# Reading a binder interface on UlaR, mutation by mutation

A tryptophan projects from one of the strands of UlaR, an HTH-type transcriptional regulator from Gammaproteobacteria. Its broad ring borders a patch of greasy side chains ringed by charged ones, the site addressed here by a helical minibinder of 73 residues.

Target sequence: MMRRYGLRVRLRSWSTPGESIVINCGSTAFLLGQELCGKPVQIITNYLPLANYLIDQEHDSVIIMGGQYNRSHSITLSPQGSENSLYAGHWMFTSGKGLTAEGLYKTDMLTAMAEQKMLNVVGKLAVLVDSSKVGERAGMLFSQAGQIDLVITGKQADEAILKQLEDQGVKVIRV

Starting binder: HPDEETRRERAEEVEEIMDMIVEIMKDMPKGDARIVLLIVRASMKAAGREEGGFSAEEIAEELERRFEEFARN

The two are predicted to dock like this:
């Protein structure tokens, strides 16, 4: 679809070097990868459908996290934390199935465990939670509120819970 | 093509979201602002597909246009 793509027109908007983001599995994670594709950002992922998409689109900077293939989630799972010393992400994006003043909850243990290994090497954490799940606990506590920099949720989310998170320094965007 | 009320409602939603993004980004590097915008766009597109609701994709595209204009100025 690119017609009048002048490099000059885009340089100031998209030429910020050194940005990186960790994206794991999920349908919203894939949409985020699509939004980032073609931009000067490094994408770090263990989600093979996203990795394949980025390769097909010739995205410049892709780090594919390796490990044992898991068919049900189409991800790789690393048995050890060697990734902690090799990768440094500015952001990590994930979604969850529950959010309280304590933090984000996840129900899928395999993906949650893989993602937790990256929490120590990313600068900021953005989380997406459906508005109906704000105020709920589900599964395991994936990340404490103090580890979350940004929450994105719907306009109908429980305002009291969001206020408690904001009081802890969490930024909230309601869409 | 949308009528005037629909256009007005869309513009108001874009302004509200941009205001939230600008407020959050006051203490962030420019690269973070771009990432936050793209995360918001992806989240809105996902919500629009789930709900089948009002033009989340259209609002997301307008946010991109507004961000590019903002970054240029």
């Amino acid at each position: 679809m690119m017609r009048r793509y002048g490099l000059r027109v885009r340089l100031r908007s998209w030429s910020t070097p050194g940005e990186s983001i960790v994206i794991n599995c999920g349908s919203t994670a894939f949409l985020l990868g699509q939004e980032l594709c073609g931009k000067p950002v490094q994408i770090i992922t263990n989600y093979l459908p996203l990795a394949n998409y980025l390769i097909d689109q010739e995205h410049d900077s892709v780090i594919i996290m390796g490990g044992q293939y898991n068919r049900s989630h189409s991800i790789t799972l690393s048995p050890q934390g060697s990734e902690n010393s090799l990768y440094a992400g500015h952001w990590m994006f994930t979604s969850g199935k529950g959010l309280t003043a304590e933090g984000l909850y996840k129900t899928d243990m395999l993906t949650a465990m893989a993602e937790q290994k990256m929490l120590n090497v990313v600068g900021k954490l953005a989380v997406l939670v459906d508005s109906s799940k704000v105020g709920e606990r589900a599964g395991m506590l994936f990340s404490q509120a103090g580890q979350i920099d940004l929450v994105i949720t719907g306009k109908q989310a429980d305002e009291a819970i969001l206020k408690q998170l904001e009081d802890q320094g969490v930024k909230v965007i309601r869409v | 093509h949308p009528d005037e009320e629909t256009r007005r409602e869309r513009a108001e939603e874009v302004e509200e979201i941009m205001d939230m993004i600008v407020e959050i980004m006051k203490d962030m590097p420019k690269g973070d602002a771009r990432i936050v915008l793209l995360i918001v766009r992806a989240s809105m597109k996902a919500a629009g597909r789930e709900e089948g609701g009002f033009s989340a994709e259209e609002i997301a595209e307008e946010l991109e246009r507004r961000f590019e204009e903002f970054a240029r100025n």

That tryptophan is W91. The binder's second helix lies across it and the target's L32 and F93, while the first helix runs past the target's I173. All structures and binding effects here are computed, not measured, and may be mistaken.

Each mutant is built on the working design, the best so far, and compared with it. Mutated positions always belong to the binder, and the partners they touch belong to the target.

## I to M at position 39, G to Y at 53, I to V at 59

Binder I39, in helix 2, rests against target L32, F93 and I152. G53 in a loop and I59 in helix 3 make no lasting contact. In this mutant, predicted recognition of the target is intact, and the working design stays as it is.

M39 trades I152 for W91 and A126, and the other two positions remain off the interface. The hydrophobic patch seems to accept another greasy side chain of similar size.

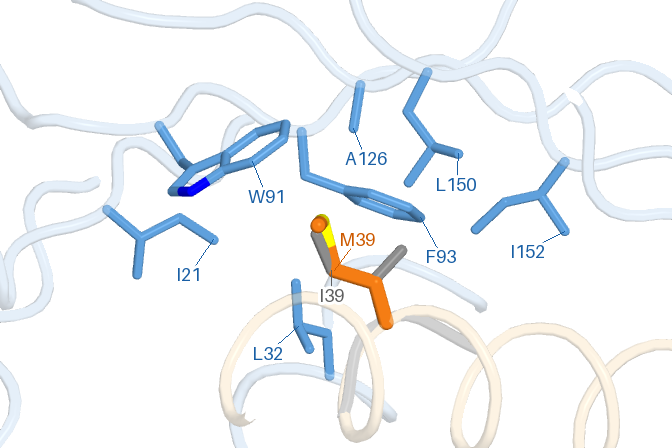
I to M at position 39 near target L32, W91, F93 and I152, with the old side chain gray, the new one orange and target residues blue. These views use one predicted model apiece and draw its polar contacts as dashes; the text follows the consensus of the predictions, so the two can differ.

## D to T at position 32, R to T at 41

Both sit in helix 2. Binder D32 hydrogen-bonds to target W91 and forms a salt bridge with K124, despite the like charge of E19 nearby. Binder R41 pairs with target E35. With these mutations, the binder is predicted to bind less tightly, so neither is kept.

T32 only grazes E19, T41 has no steady partner, and the binder shifts on the target. Removing two charged anchors probably explains this, though their shares cannot be separated.

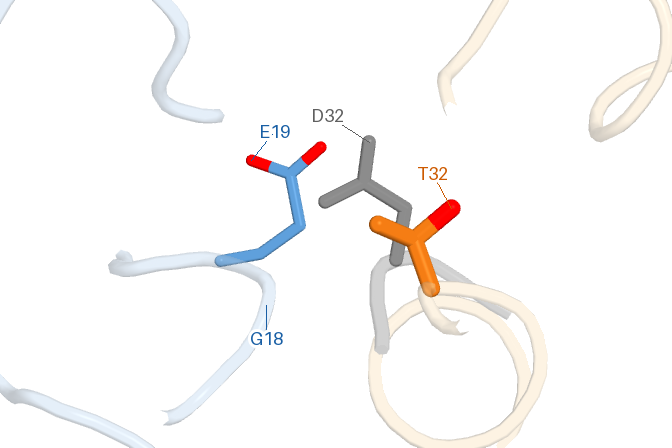
D to T at position 32 near target G18 and E19, with the old binder overlaid on the new pose.

## I to M at position 17, R to F at 34, K to R at 45

Binder I17, in helix 1, has no regular partner. In helix 2, R34 leans on target W14 and K45 pairs with target E35. Next to the working design, this mutant is predicted to bind better, and all three mutations carry forward.

M17 reaches V175. F34 spreads across L11, W14, S15, K39 and V41, while R45 keeps the salt bridge and adds L31. Broader nonpolar packing plausibly outweighs a lost salt bridge between binder E16 and target K155, but no single mutation can claim the gain.

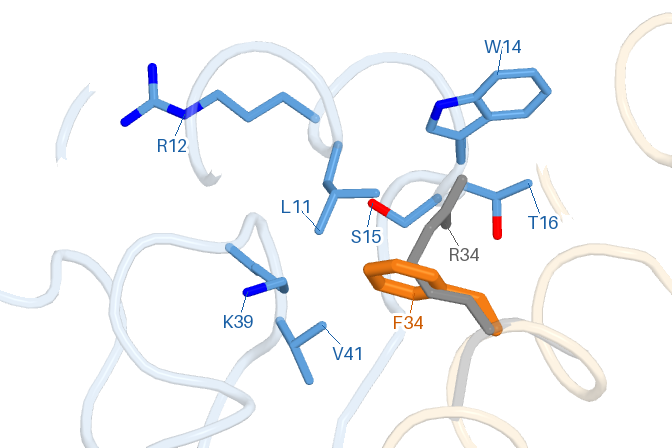
R to F at position 34 among target L11, W14, S15, K39 and V41.

## L to Q at position 38, S to A at 43

Binder L38 now lies against target E35 and L36, and S43, further along helix 2, against target L128. Predicted binding under these mutations is improved, and the mutant becomes the working design.

Q38 still packs against L36 and also hydrogen-bonds to K39. Glutamine may suit this boundary between greasy and charged surface. A43 makes only faint contact, so any benefit from it could reflect alanine's preference for helices or the removal of a hydroxyl from nonpolar surroundings.

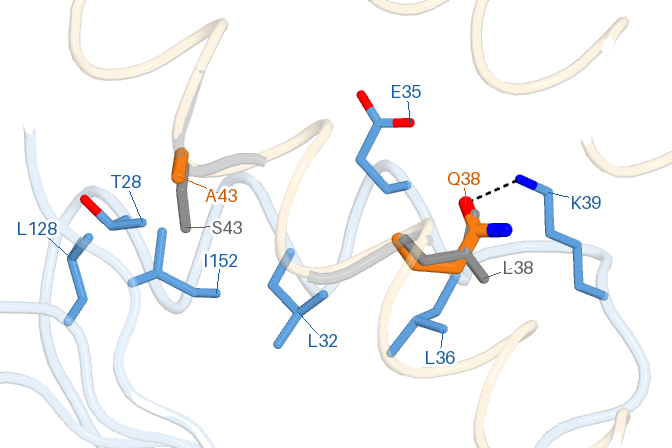
L to Q at position 38 and S to A at 43, with target L36, K39, L128 and I152.

## I to M at position 39, A to N at 42

Binder I39 occupies the L32, F93 and I152 patch, and A42, one turn away, sits against target L31 and L32. When these mutations are modeled, the complex is destabilized, and they are dropped.

M39 keeps those partners and adds W91 and A126. N42 hydrogen-bonds to the backbone of T28 and L32, but binder A46 loses touch with target T28. Since M39 was tolerated earlier, the likelier culprit is asparagine crowding a tight spot.

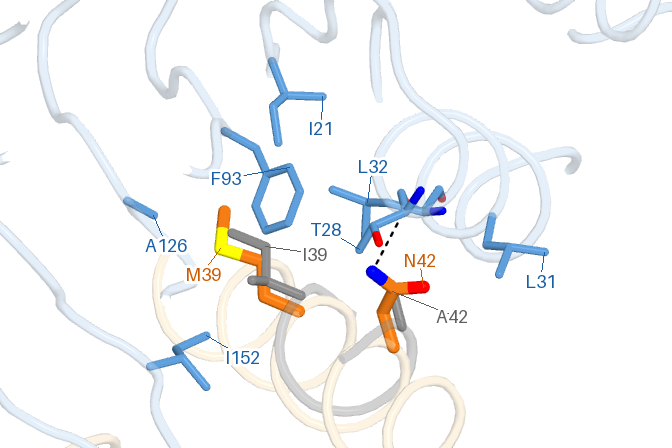
I to M at position 39 and A to N at 42, with target T28, L31, L32 and F93.

## Q to S at position 38, I to S at 39

Binder Q38 supplies the hydrogen bond to target K39, and I39 fills the hydrophobic patch. In this mutant, predicted recognition is much poorer, and the working design stands.

S38 retains only L36, and S39 hardly reaches the patch. Serine is probably too short for either job, and at position 39 it leaves greasy target surface poorly covered.

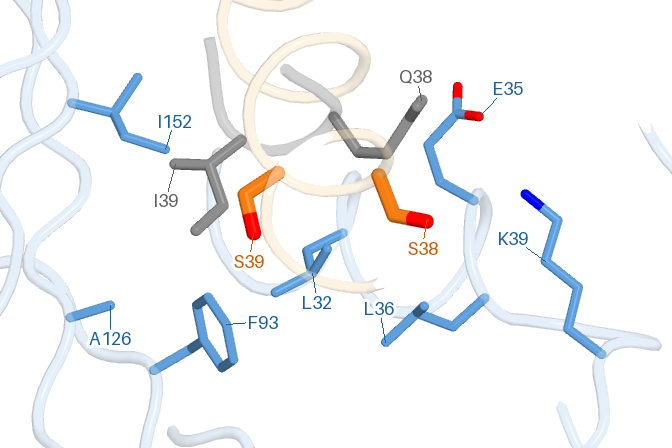
Q to S at position 38 and I to S at 39, facing target L32, L36, K39, F93 and I152.

## R to K at position 41, A to S at 42, M to W at 44

Along helix 2, binder R41 pairs with target E35, A42 touches L31 and L32, and M44 touches V175. With these mutations, the binder is expected to bind about as tightly, and the working design is unchanged.

K41 preserves the salt bridge, S42 still meets L32, and W44 still meets V175. Keeping the charge at 41 and a small side chain at 42 seems sufficient, while the large ring at 44 finds no new partner.

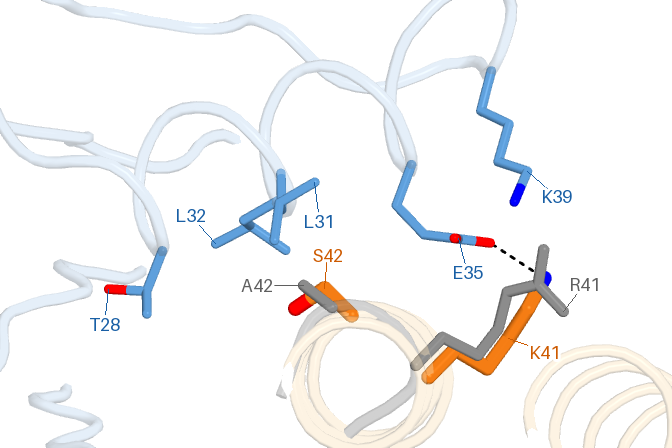
R to K at position 41 and A to S at 42, beside target L31, L32, E35 and K39.

## M to E at position 28, I to V at 35, R to N at 45

Binder M28, in a loop, lies against target K171. In helix 2, I35 touches target E19, V41 and W91, and R45 pairs with target E35. Next to the working design, this mutant is predicted to bind far worse and is set aside.

E28 gains salt bridges to K124 and K171, but binder D27 loses its own to K171. V35 keeps only W91, and N45 offers E35 a neutral hydrogen bond. The new charge pairs apparently cannot repay the lost packing and salt bridges.

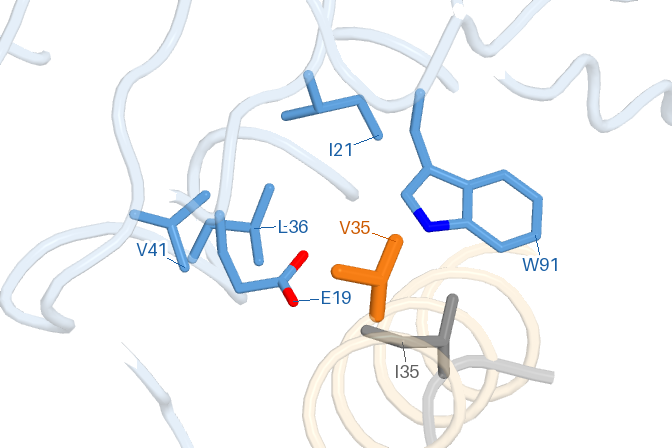
I to V at position 35 among target E19, V41 and W91.

## I to A at position 24, D to E at 32, Q to F at 38

Binder I24, in helix 1, covers target I173. D32 hydrogen-bonds to target H90 and W91 and pairs with K124, while Q38 bonds to target K39. Predicted binding under these mutations is severely impaired, so none is retained.

A24 no longer reaches I173. E32 keeps the salt bridge but loses its hydrogen bonds, and F38 lies on E35, L36 and K39 without bonding to the lysine. Any of these losses could contribute. Notice that preserving a charge need not preserve its geometry.

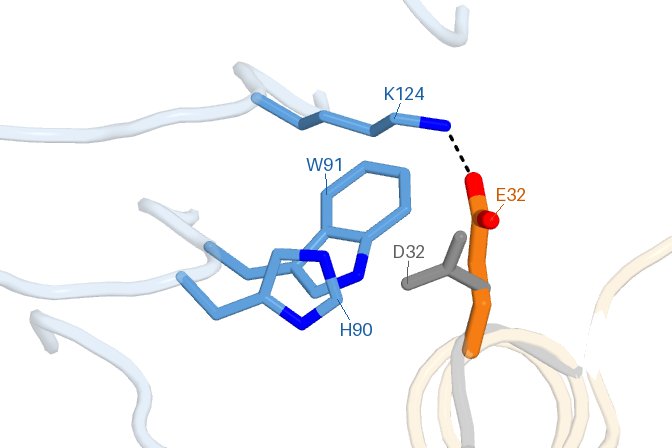
D to E at position 32 beside target H90, W91 and K124.

## D to N at position 32, I to M at 35, V to A at 36

All three binder residues touch target W91. D32 also pairs with K124, I35 reaches V41, and V36 reaches L150. When these mutations are modeled, the complex is strongly destabilized, and the working design remains.

The mutant has no reliable placement on the target, so its contacts cannot be read. Removing a charge while reshaping the packing around W91 may disturb too much at once.

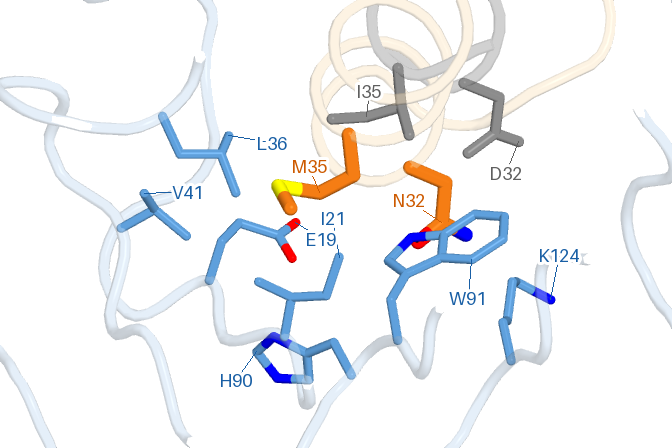
D to N at position 32 and I to M at 35, with target V41, H90, W91 and K124.

## Q to P at position 38, I to M at 39

Binder Q38 touches target L36 and K39, next to I39 in the hydrophobic patch. In this mutant, predicted recognition is poorer, and the mutations are discarded.

M39 again exchanges I152 for W91 and A126, while P38 keeps only L36. Proline is the more likely cause, since it gives up the bond to K39 and lacks the backbone amide hydrogen that a helix uses.

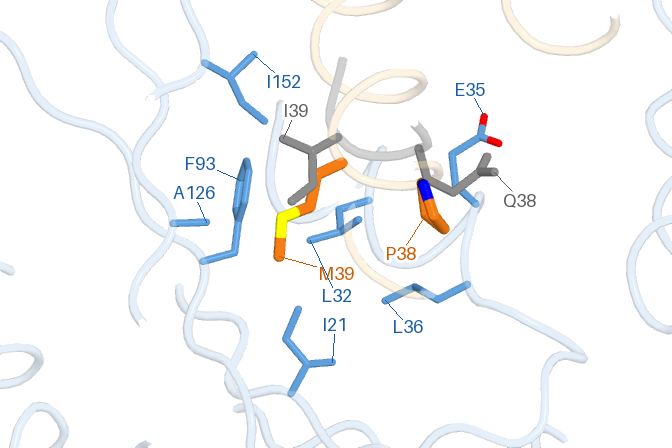
Q to P at position 38 and I to M at 39, near target L32, L36, F93 and I152.

## M to I at position 44, A to R at 47

Late in helix 2, binder M44 touches V175, the target's last residue, and A47 has no steady partner. With these mutations, the binder is predicted to bind more tightly, and both enter the working design.

I44 keeps the V175 contact. R47 hydrogen-bonds to the backbone of V175, a role binder R49 gives up. Better placement of that bond or firmer packing by isoleucine may help, but the contacts alone do not explain the gain.

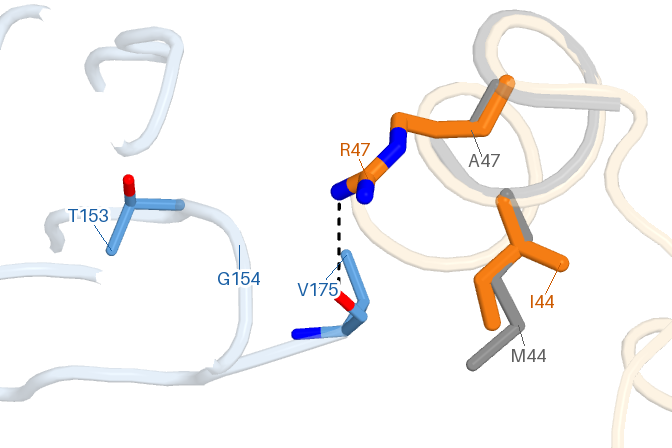
M to I at position 44 and A to R at 47, beside target G154 and V175.

## I to S at position 39, A to G at 43, E to N at 64

Binder I39 fills the patch, and A43 brushes target T28, L128 and I152. E64, in helix 3, forms salt bridges with target R12 and K39. Next to the working design, this mutant is predicted to bind much worse and is not adopted.

S39 holds only F93, G43 skims L128, and N64 loses both partners. Serine at 39 again accompanies a large drop, although the missing charge and a helix-loosening glycine may share the blame.

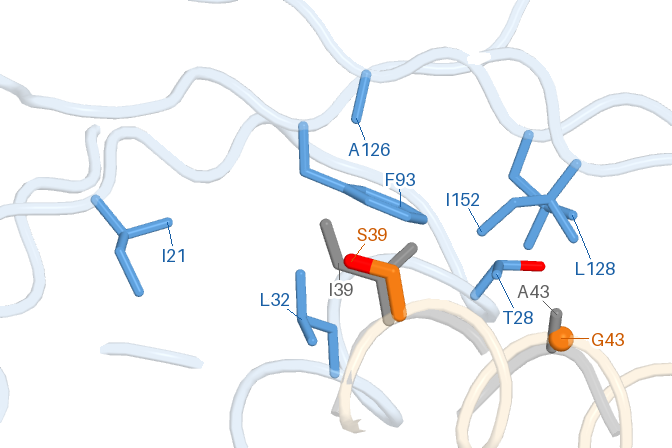
I to S at position 39 and A to G at 43, facing target L32, F93, L128 and I152.

## K to E at position 30, A to E at 42, E to H at 51

In helix 2, binder K30 grazes target W14 and A42 sits against L31 and L32. Loop residue E51 pairs with target K155. Predicted binding under these mutations is impaired, leaving the working design in place.

E30 packs against W14, but H51 loses the salt bridge, and E42 brings its negative charge close to target E35. Repulsion and crowding at 42 are plausible costs alongside the lost pair.

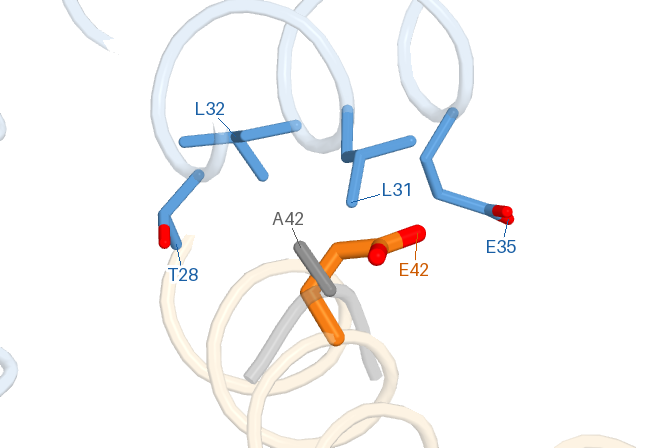
A to E at position 42 among target T28, L31, L32 and E35.

## I to M at position 24, I to R at 39

Binder I24 covers target I173, and I39 rests on L32, F93 and I152. When these mutations are modeled, the complex is greatly destabilized, and neither is kept.

No trustworthy binding arrangement emerges. Forcing arginine's charge into the hydrophobic patch is the likely problem, though M24 is never tested alone.

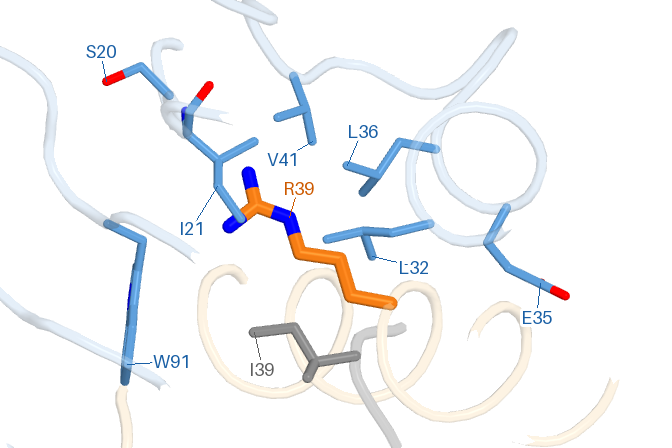
I to R at position 39 near target I21, L32, L36 and W91, with the mutant overlaid on the earlier design's pose.

## The resulting design

The best design overall carries M17, F34, Q38, A43, I44, R45 and R47. It is predicted to bind far better than the starting binder, with a confidently modeled interface.

Final binder: HPDEETRRERAEEVEEMMDMIVEIMKDMPKGDAFIVLQIVRAAIRARGREEGGFSAEEIAEELERRFEEFARN

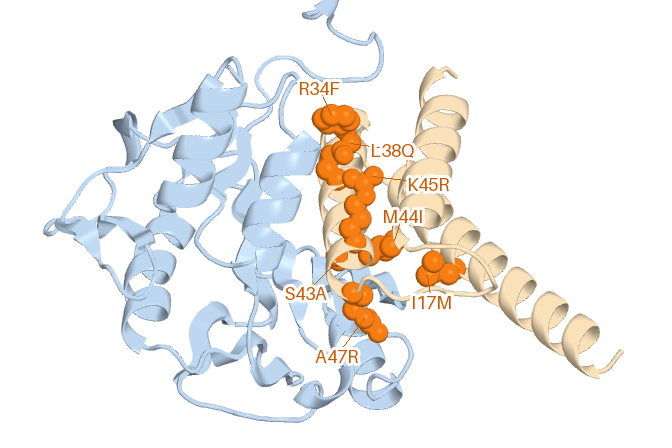
The whole final complex, with the target pale blue, the binder pale orange and side chains that differ from the start as orange spheres.

## What this target wants from a binder

Because mutations came in groups, these preferences are inferences. The predictions favor a hydrophobic center on helix 2: isoleucine at binder position 39, with methionine tolerated, and I35 and V36 against target W91. They favor small residues at 42 and 43. Around this center, binder F34 covers target W14, I24 covers I173, and M17 and I44 meet V175.

At the rim, the predictions favor well-placed polar groups. These are binder D32 for target W91 and K124, Q38 for target K39, positive side chains at 41 and 45 for target E35, and R47 for the backbone of V175. Binder E51 and E64 supply negative partners for target K155 and for R12 and K39, respectively.

The models argue against serine or arginine at 39, larger polar residues at 42, proline at 38, and shrinking the side chains at 24, 35 or 36. They also advise against replacing D32, even with a close chemical relative.